# Side-chain replacements in a minibinder for a DUF971 protein

The target was a bacterial protein containing a DUF971 domain, and the sequence used may represent only one domain of it.

Target sequence: MIGCKSLQLKRLQRSSPNQISLQWDDGHLGITSLRTLRDACPCAGCKGETVLFQTYVPPPADTEIPGRYVLKGAETIGNYAMRLIWEDGHQEGIYTWEHLRSLCECEECIGRRRWQK

Its site comprised a strand with flanking loops, from Leu7 to Ser15, a second stretch from Leu71 to Met82, and the helical residue Trp97. The binder was 76 residues long.

Starting binder: NPLNPNNYFGAVVTELAAFDEWMVEFAPDGYRLYFRIRARRGSRRVEREGFIYSDSVEEIRRILRRIARRARRALQ

Predicted complex (target, then binder):
């Protein structure tokens, strides 16, 4: 299978207080709300996954926490991901470019996910 | 061998995150960064945009940090 090439992000934009837009090198122009981005954090704490012999149960998501949905920054992780840093102090999520692409909420991507016969 | 723009986005986000609106775009050749920022505080506002021609993440970050610092000062 030859179609497995790395996704490359061409443009990243905060287009409103609650949304980012992402243009990919295949020409797709996507959008993702900061709420979706934060709620889809892939870290073990946000997923509630068991680590070793102890299970950590994360607190419920709470939109009343100040800064939970405010992006403070990011760190590059190799050439395949970014760690997102939130104003509430959360910074454990490492978002691969593939994960970011999967979170697109443009009309085309939402339509494809809902399409059934 | 062109630079991989994916190596830069995290660093650029960190320098621009404080602004209400921002955008960065890398040219396909990997040497030109276009940026734009906007912010308001009360009756003050700032808008900045431009190009940075560099193949160094450290240089790009340093230039953006200087731009951001000046923009924040203009909002005070």
């Amino acid at each position: 299978m030859i179609g497995c090439k790395s996704l490359q992000l061409k443009r990243l934009q905060r287009s409103s207080p609650n949304q980012i837009s992402l243009q990919w090198d295949d020409g797709h122009l996507g959008i993702t709300s900061l709420r979706t981005l934060r709620d889809a954090c892939p870290c073990a704490g946000c997923k509630g996954e068991t680590v070793l012999f102890q299970t950590y149960v994360p607190p419920p998501a709470d939109t009343e926490i100040p800064g939970r949905y405010v992006l403070k920054g990011a760190e590059t992780i190799g050439n395949y991901a970014m760690r997102l840093i939130w104003e509430d102090g959360h910074q454990e999520g490492i978002y691969t470019w593939e994960h970011l692409r999967s979170l697109c909420e443009c009309e085309e991507c939402i339509g494809r996910r809902r399409w059934q016969k | 061998n062109p630079l991989n723009p994916n190596n830069y986005f995290g660093a650029v986000v960190t320098e621009l995150a404080a602004f209400d609106e921002w955008m960065v775009e890398f040219a396909p050749d990997g040497y030109r960064l276009y940026f734009r920022i906007r912010a308001r505080r009360g009756s003050r506002r700032v808008e900045r945009e431009g190009f940075i021609y560099s193949d160094s993440v450290e240089e790009i970050r340093r230039i953006l940090r200087r731009i951001a610092r000046r923009a924040r000062r203009a909002l005070q």

The binder's first strand paired with the target backbone at Lys10, Leu12 and Arg14, while its first helix lay against target residues including Leu9, Ala74 and Trp97. All structures and changes in binding described here were computed, not measured. Each step modified the current lead, initially the starting binder, and was compared with it.

## Step 1. Binder position 24

Incorporating isoleucine in place of Val24 was predicted to reduce affinity. Valine had paired its backbone with target Leu12 and rested against that residue. The variant adopted another pose, in which isoleucine had no stable contact. The contacts did not explain why one extra carbon should move the binder, and valine was retained.

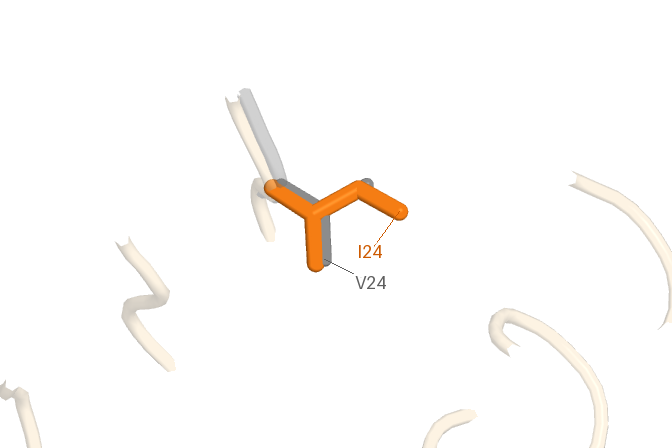
Isoleucine (orange) in place of Val24 (gray), with the earlier binder superimposed on the new pose; target residues, blue in these close-ups, are too distant to appear here. Throughout, dashed lines are the polar contacts of just the one model drawn; the text goes by what most predictions agree on, which may be fewer bonds.

## Step 2. Binder position 4

Proline was tried in place of Asn4, and modelled binding dropped. This loop asparagine had only grazed target Gln8 and Asn79, whereas proline made no lasting contact and the binder shifted. Proline may have constrained the loop unfavorably. The current lead stood.

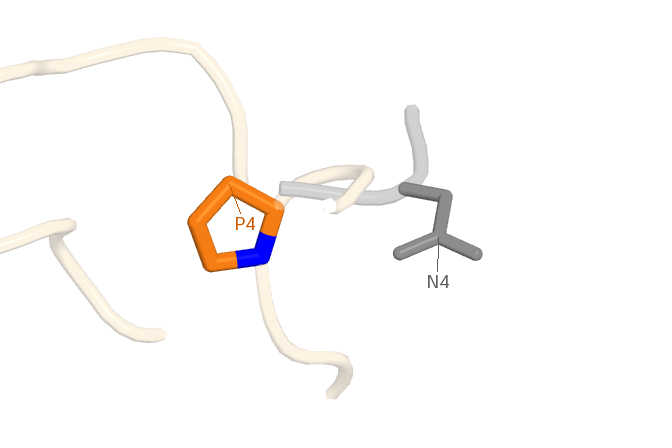
Proline in place of Asn4, with the earlier binder superimposed on the new pose and no target residue in range.

## Step 3. Binder positions 19 and 25

In the variant with tyrosine in place of Phe19 and proline in place of Glu25, the predicted interaction was weakened. Phe19 had brushed target Arg14, and Glu25 had lain against target Arg11. The pose changed, and neither new residue held a contact. Proline generally suits strands poorly, but its effect could not be separated from that of tyrosine. Both were discarded.

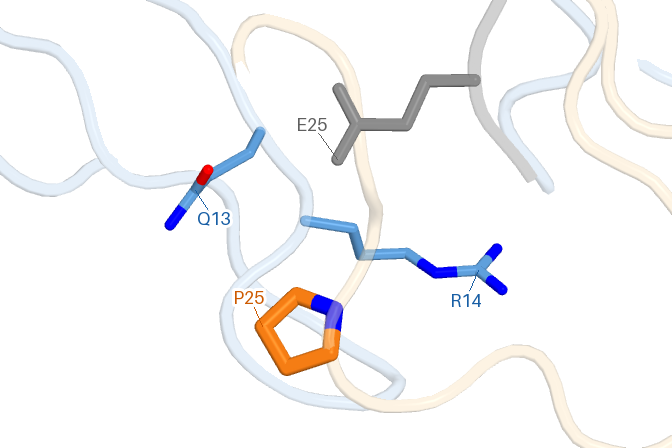
Proline in place of Glu25, with the earlier binder superimposed on the new pose, beside target Gln13 and Arg14.

## Step 4. Binder position 7

Incorporating leucine in place of Asn7 left predicted affinity about the same. Asparagine had touched target Asn79 and hydrogen-bonded through its backbone to target Thr76. Leucine kept neither contact in a different pose, so the contacts did not account for the even result. The current lead was unchanged.

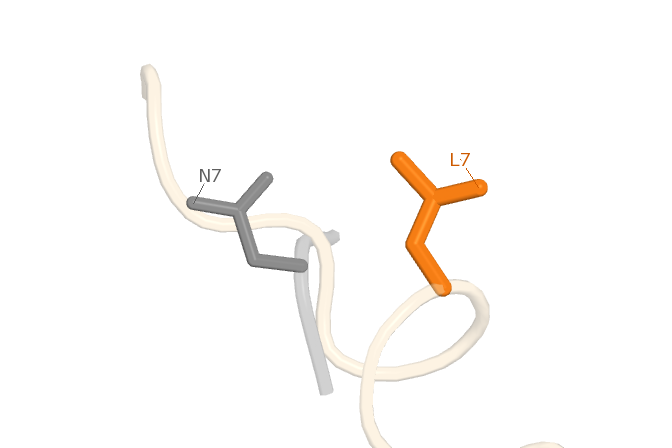
Leucine in place of Asn7, with the earlier binder superimposed on the new pose and no target residue nearby.

## Step 5. Binder position 25

Tyrosine was tried in place of Glu25, and computed binding fell sharply. The variant could not be placed reliably on the target, so its contacts were unknown. A bulky, neutral ring was plausibly a poorer neighbor for positively charged target Arg11 than a carboxylate. Glutamate stayed.

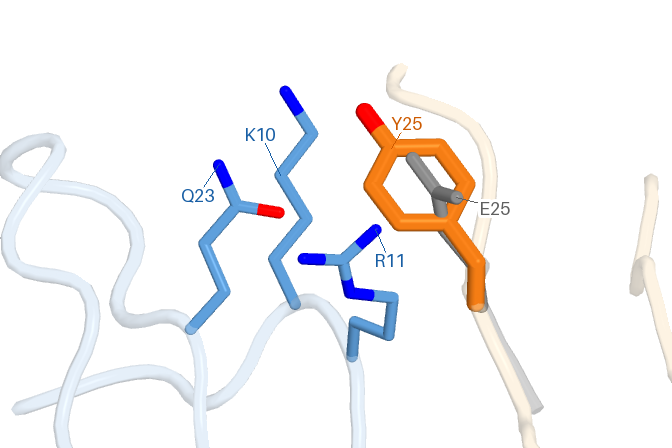
Tyrosine in place of Glu25, with the variant superimposed on the earlier pose, beside target Lys10, Arg11 and Gln23.

## Step 6. Binder positions 6 and 25

In the variant with histidine in place of Asn6 and aspartate in place of Glu25, the predicted interaction was greatly strengthened. Like asparagine, histidine bonded to the target backbone at Leu9 and lay against target Gln8 and Trp97. It gave up a hydrogen bond to target Leu7 but formed others to Gln8 and, through its backbone, Thr76.

Aspartate made a salt bridge with target Arg11, which glutamate had merely touched. The shorter side chain probably positioned the charge better, although this step could not apportion the gain. The variant became the current lead.

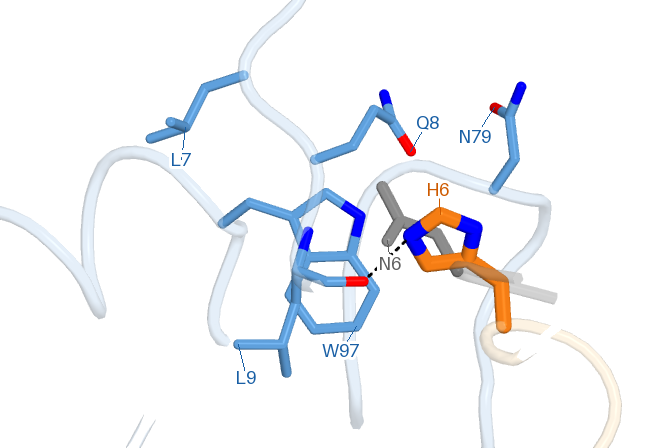
Histidine in place of Asn6, with target Leu7, Gln8, Leu9, Asn79 and Trp97.

## Step 7. Binder positions 10 and 20

Incorporating lysine in place of Gly10 and tryptophan in place of Asp20 was predicted to lower affinity. The Gly10 backbone had bonded to target Thr76, and Asp20 had rested on target Pro17. The binder moved, leaving both new residues without a stable partner. Either large side chain might have obstructed the earlier fit, and neither was kept.

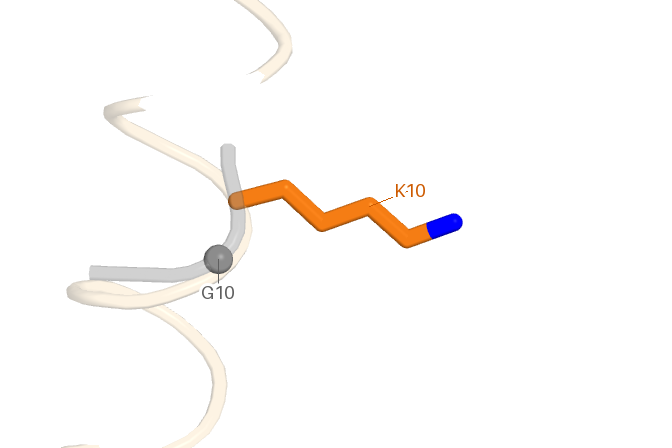
Lysine in place of Gly10, with the earlier binder superimposed on the new pose and no target residue close enough to show.

## Step 8. Binder position 23

Glutamate was tried in place of Met23, and modelled binding rose. Methionine had contacted only target Gln13, whereas glutamate also reached target Arg11. A second negative charge near that arginine was a likely benefit. Contacts along the helix shifted too, with binder His6 gaining target Asn79 and binder Val13 losing target Leu71 and Gly73. This variant became the current lead.

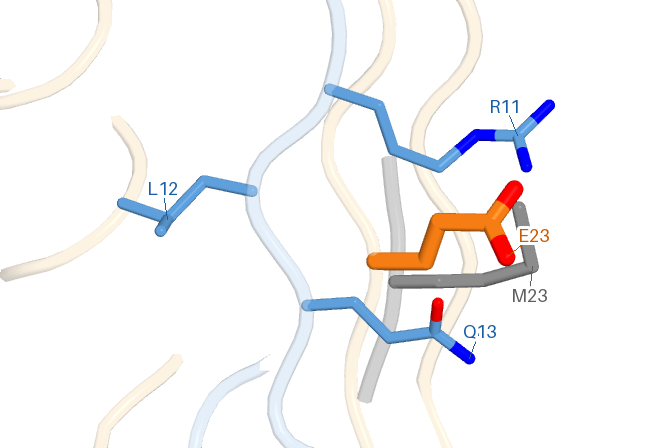
Glutamate in place of Met23, with target Arg11, Leu12 and Gln13.

## Step 9. Binder positions 6 and 24

In the variant with asparagine in place of His6 and isoleucine in place of Val24, the predicted interaction was strengthened. Histidine had by now bonded to target Trp97 and the target backbone at Leu9 and Asn79. Asparagine lost the bond to Trp97 but still lay against it, kept both backbone bonds and added one at Leu7.

Isoleucine preserved the strand pairing with target Leu12, unlike in step 1, suggesting that its effect depended on the surrounding sequence. Neither replacement could be credited alone, and both entered the current lead.

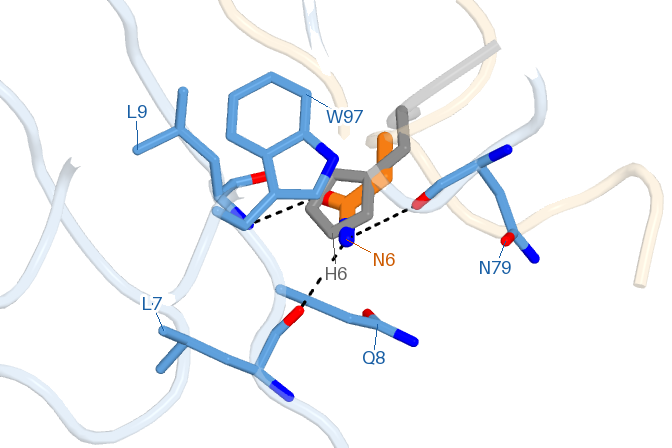
Asparagine in place of His6, with target Leu7, Gln8, Leu9, Asn79 and Trp97.

## Step 10. Binder position 25

Incorporating glutamate in place of Asp25 was predicted to reduce affinity greatly. Glutamate still touched target Arg11, but its salt bridge went to target Lys10 instead, and binder Phe9 lost contact with target Trp97. Since the charge was unchanged, side-chain length evidently mattered, which supported a role for aspartate in the gain at step 6. Aspartate was retained.

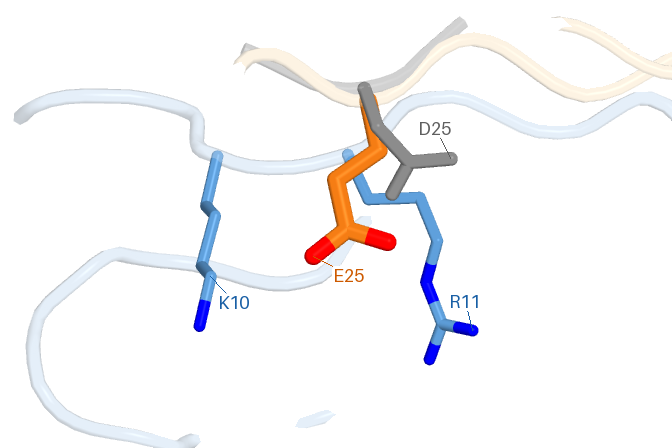
Glutamate in place of Asp25, with target Lys10 and Arg11.

## Step 11. Binder positions 7 and 25

Leucine was tried in place of Asn7 together with glutamate in place of Asp25, and computed binding dropped steeply. Leucine kept the contact with target Asn79 and added a backbone hydrogen bond to target Thr76. Glutamate touched target Arg11 without forming a salt bridge, and binder Ala17 lost its bond to target Arg14. Given step 10, glutamate was the likelier cause. The pair was rejected.

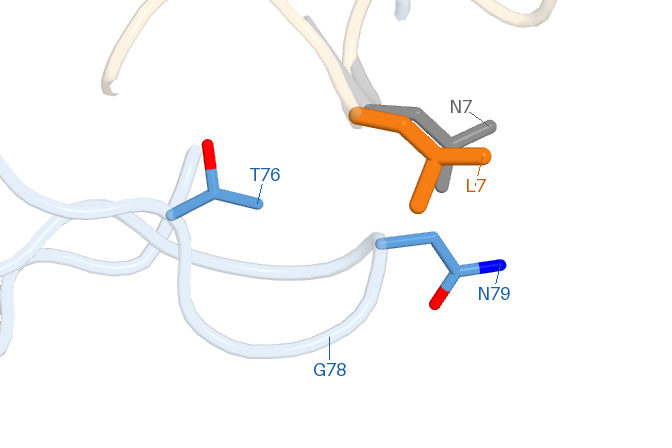
Leucine in place of Asn7, with target Thr76, Gly78 and Asn79.

## Step 12. Binder positions 6 and 11

In the variant with alanine in place of Asn6 and proline in place of Ala11, the predicted interaction was weakened. Alanine still touched target Asn79 and Trp97 but lacked the amide that had bonded to the target backbone. Proline, like Ala11, only skimmed target Thr76, and it also grazed target Ala74. Lost hydrogen bonds, a helix strained by proline, or both could have been responsible. The current lead remained.

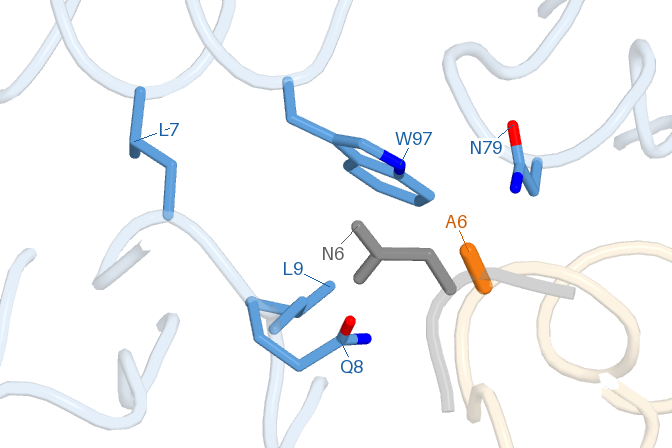
Alanine in place of Asn6, with target Leu7, Gln8, Leu9, Asn79 and Trp97.

## Step 13. Binder positions 10 and 25

Incorporating alanine in place of Gly10 and glutamate in place of Asp25 left predicted affinity roughly unchanged. Glutamate again lost the salt bridge to target Arg11. Alanine exchanged glycine's backbone bond to target Thr76 for packing against target Ala74, Glu75, Thr76 and Met82.

Because glutamate alone had been so costly, alanine appeared to compensate, perhaps by filling a small space and stabilizing the helix. Neither replacement was carried forward.

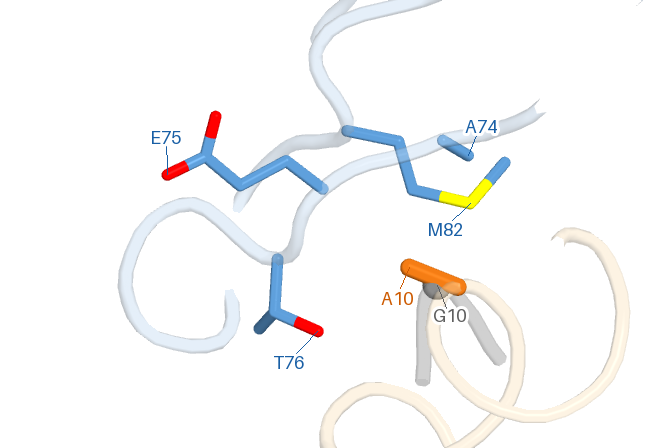
Alanine in place of Gly10, with target Ala74, Glu75, Thr76 and Met82.

## Step 14. Binder positions 13 and 14

Tyrosine was tried in place of Val13 along with asparagine in place of Thr14, and modelled binding fell markedly. Tyrosine kept valine's contacts with target Gly73 and Ala74 and added Leu71. Asparagine preserved threonine's bond to the target backbone at Ala74, while binder Ala17 lost touch with target Lys72. The ring may have crowded the helix, but the contacts explained little of so large a loss. Both replacements were dropped.

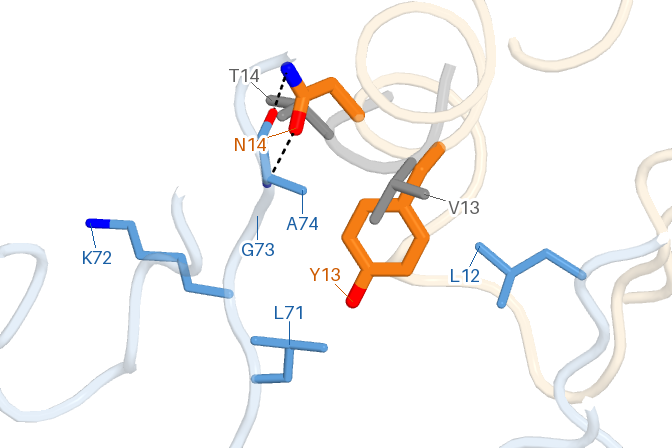
Tyrosine in place of Val13 and asparagine in place of Thr14, with target Leu12, Leu71, Lys72, Gly73 and Ala74.

## Step 15. Binder position 6

In the variant with tyrosine in place of Asn6, the predicted interaction was weakened. Tyrosine bonded to the target backbone at Leu7, Gln8 and Leu9 and packed more widely, but lost asparagine's bond to target Asn79. Binder Asn7 also lost its contact with Asn79, and binder Phe9 with target Lys10. The larger ring may have displaced its neighbors. Asparagine stayed.

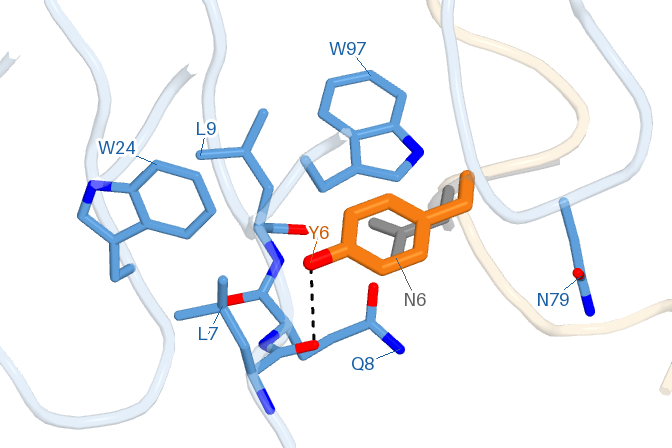
Tyrosine in place of Asn6, with target Leu7, Gln8, Leu9, Trp24, Asn79 and Trp97.

## Step 16. Binder positions 10 and 14

Incorporating phenylalanine in place of Gly10 and aspartate in place of Thr14 was predicted to cut affinity severely. Phenylalanine lay against target Thr76, Ala81, Met82 and Trp97, but glycine's bond to Thr76 disappeared. Aspartate touched target Ala74 without making threonine's hydrogen bond, as expected of a side chain that normally cannot donate one. Binder Val13 and Ala17 lost contacts too, suggesting a displaced helix. The causes could not be separated, and the current lead stood.

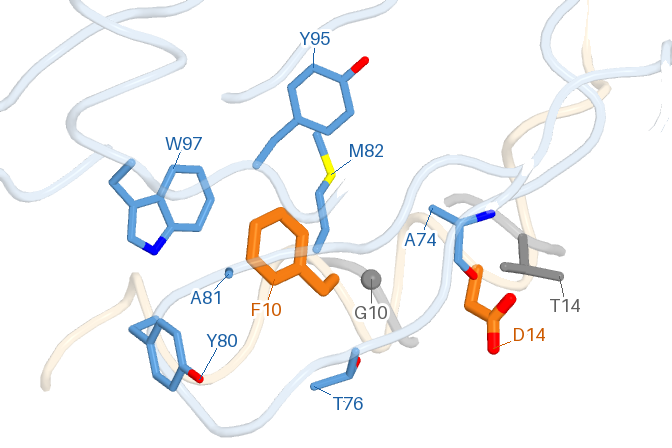
Phenylalanine in place of Gly10 and aspartate in place of Thr14, with target Ala74, Thr76, Tyr80, Ala81, Met82, Tyr95 and Trp97.

## The resulting design and what the target favored

The best design came from step 9 and was predicted to bind far better than the starting binder, with a confidently modelled interface. It differed only at Glu23, Ile24 and Asp25, position 6 having returned to asparagine.

Final binder: NPLNPNNYFGAVVTELAAFDEWEIDFAPDGYRLYFRIRARRGSRRVEREGFIYSDSVEEIRRILRRIARRARRALQ

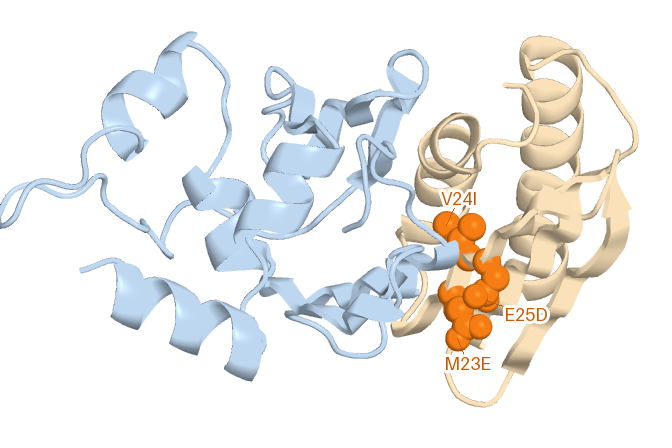
The final complex, with the target pale blue, the binder pale orange and side chains differing from the start shown as orange spheres.

The predictions favored a strand whose backbone, at binder Trp22, Ile24 and Phe26, paired with target Arg14, Leu12 and Lys10. They also favored acidic side chains at binder positions 23 and 25, both of which formed salt bridges with target Arg11 in the final model. Glutamate suited position 23, while the shorter aspartate suited position 25.

Along the binder helix, the predictions favored a compact hydrogen-bonding residue at position 6, with asparagine engaging the target backbone and histidine also tolerated. Phe9 covered target Leu9, Leu12 and Trp97, though it was never varied. Position 10 appeared to need glycine or alanine, while Val13 and the hydrogen-bond donor Thr14 fitted against target Ala74.

The predictions argued against tyrosine at binder positions 6 and 25 and against lengthening Asp25. Bulky residues at 10 or 13 and proline at 4, 11 or 25 also accompanied losses, although most were tested only in pairs. Against this target, well-placed charges and backbone hydrogen bonds were favored over added bulk.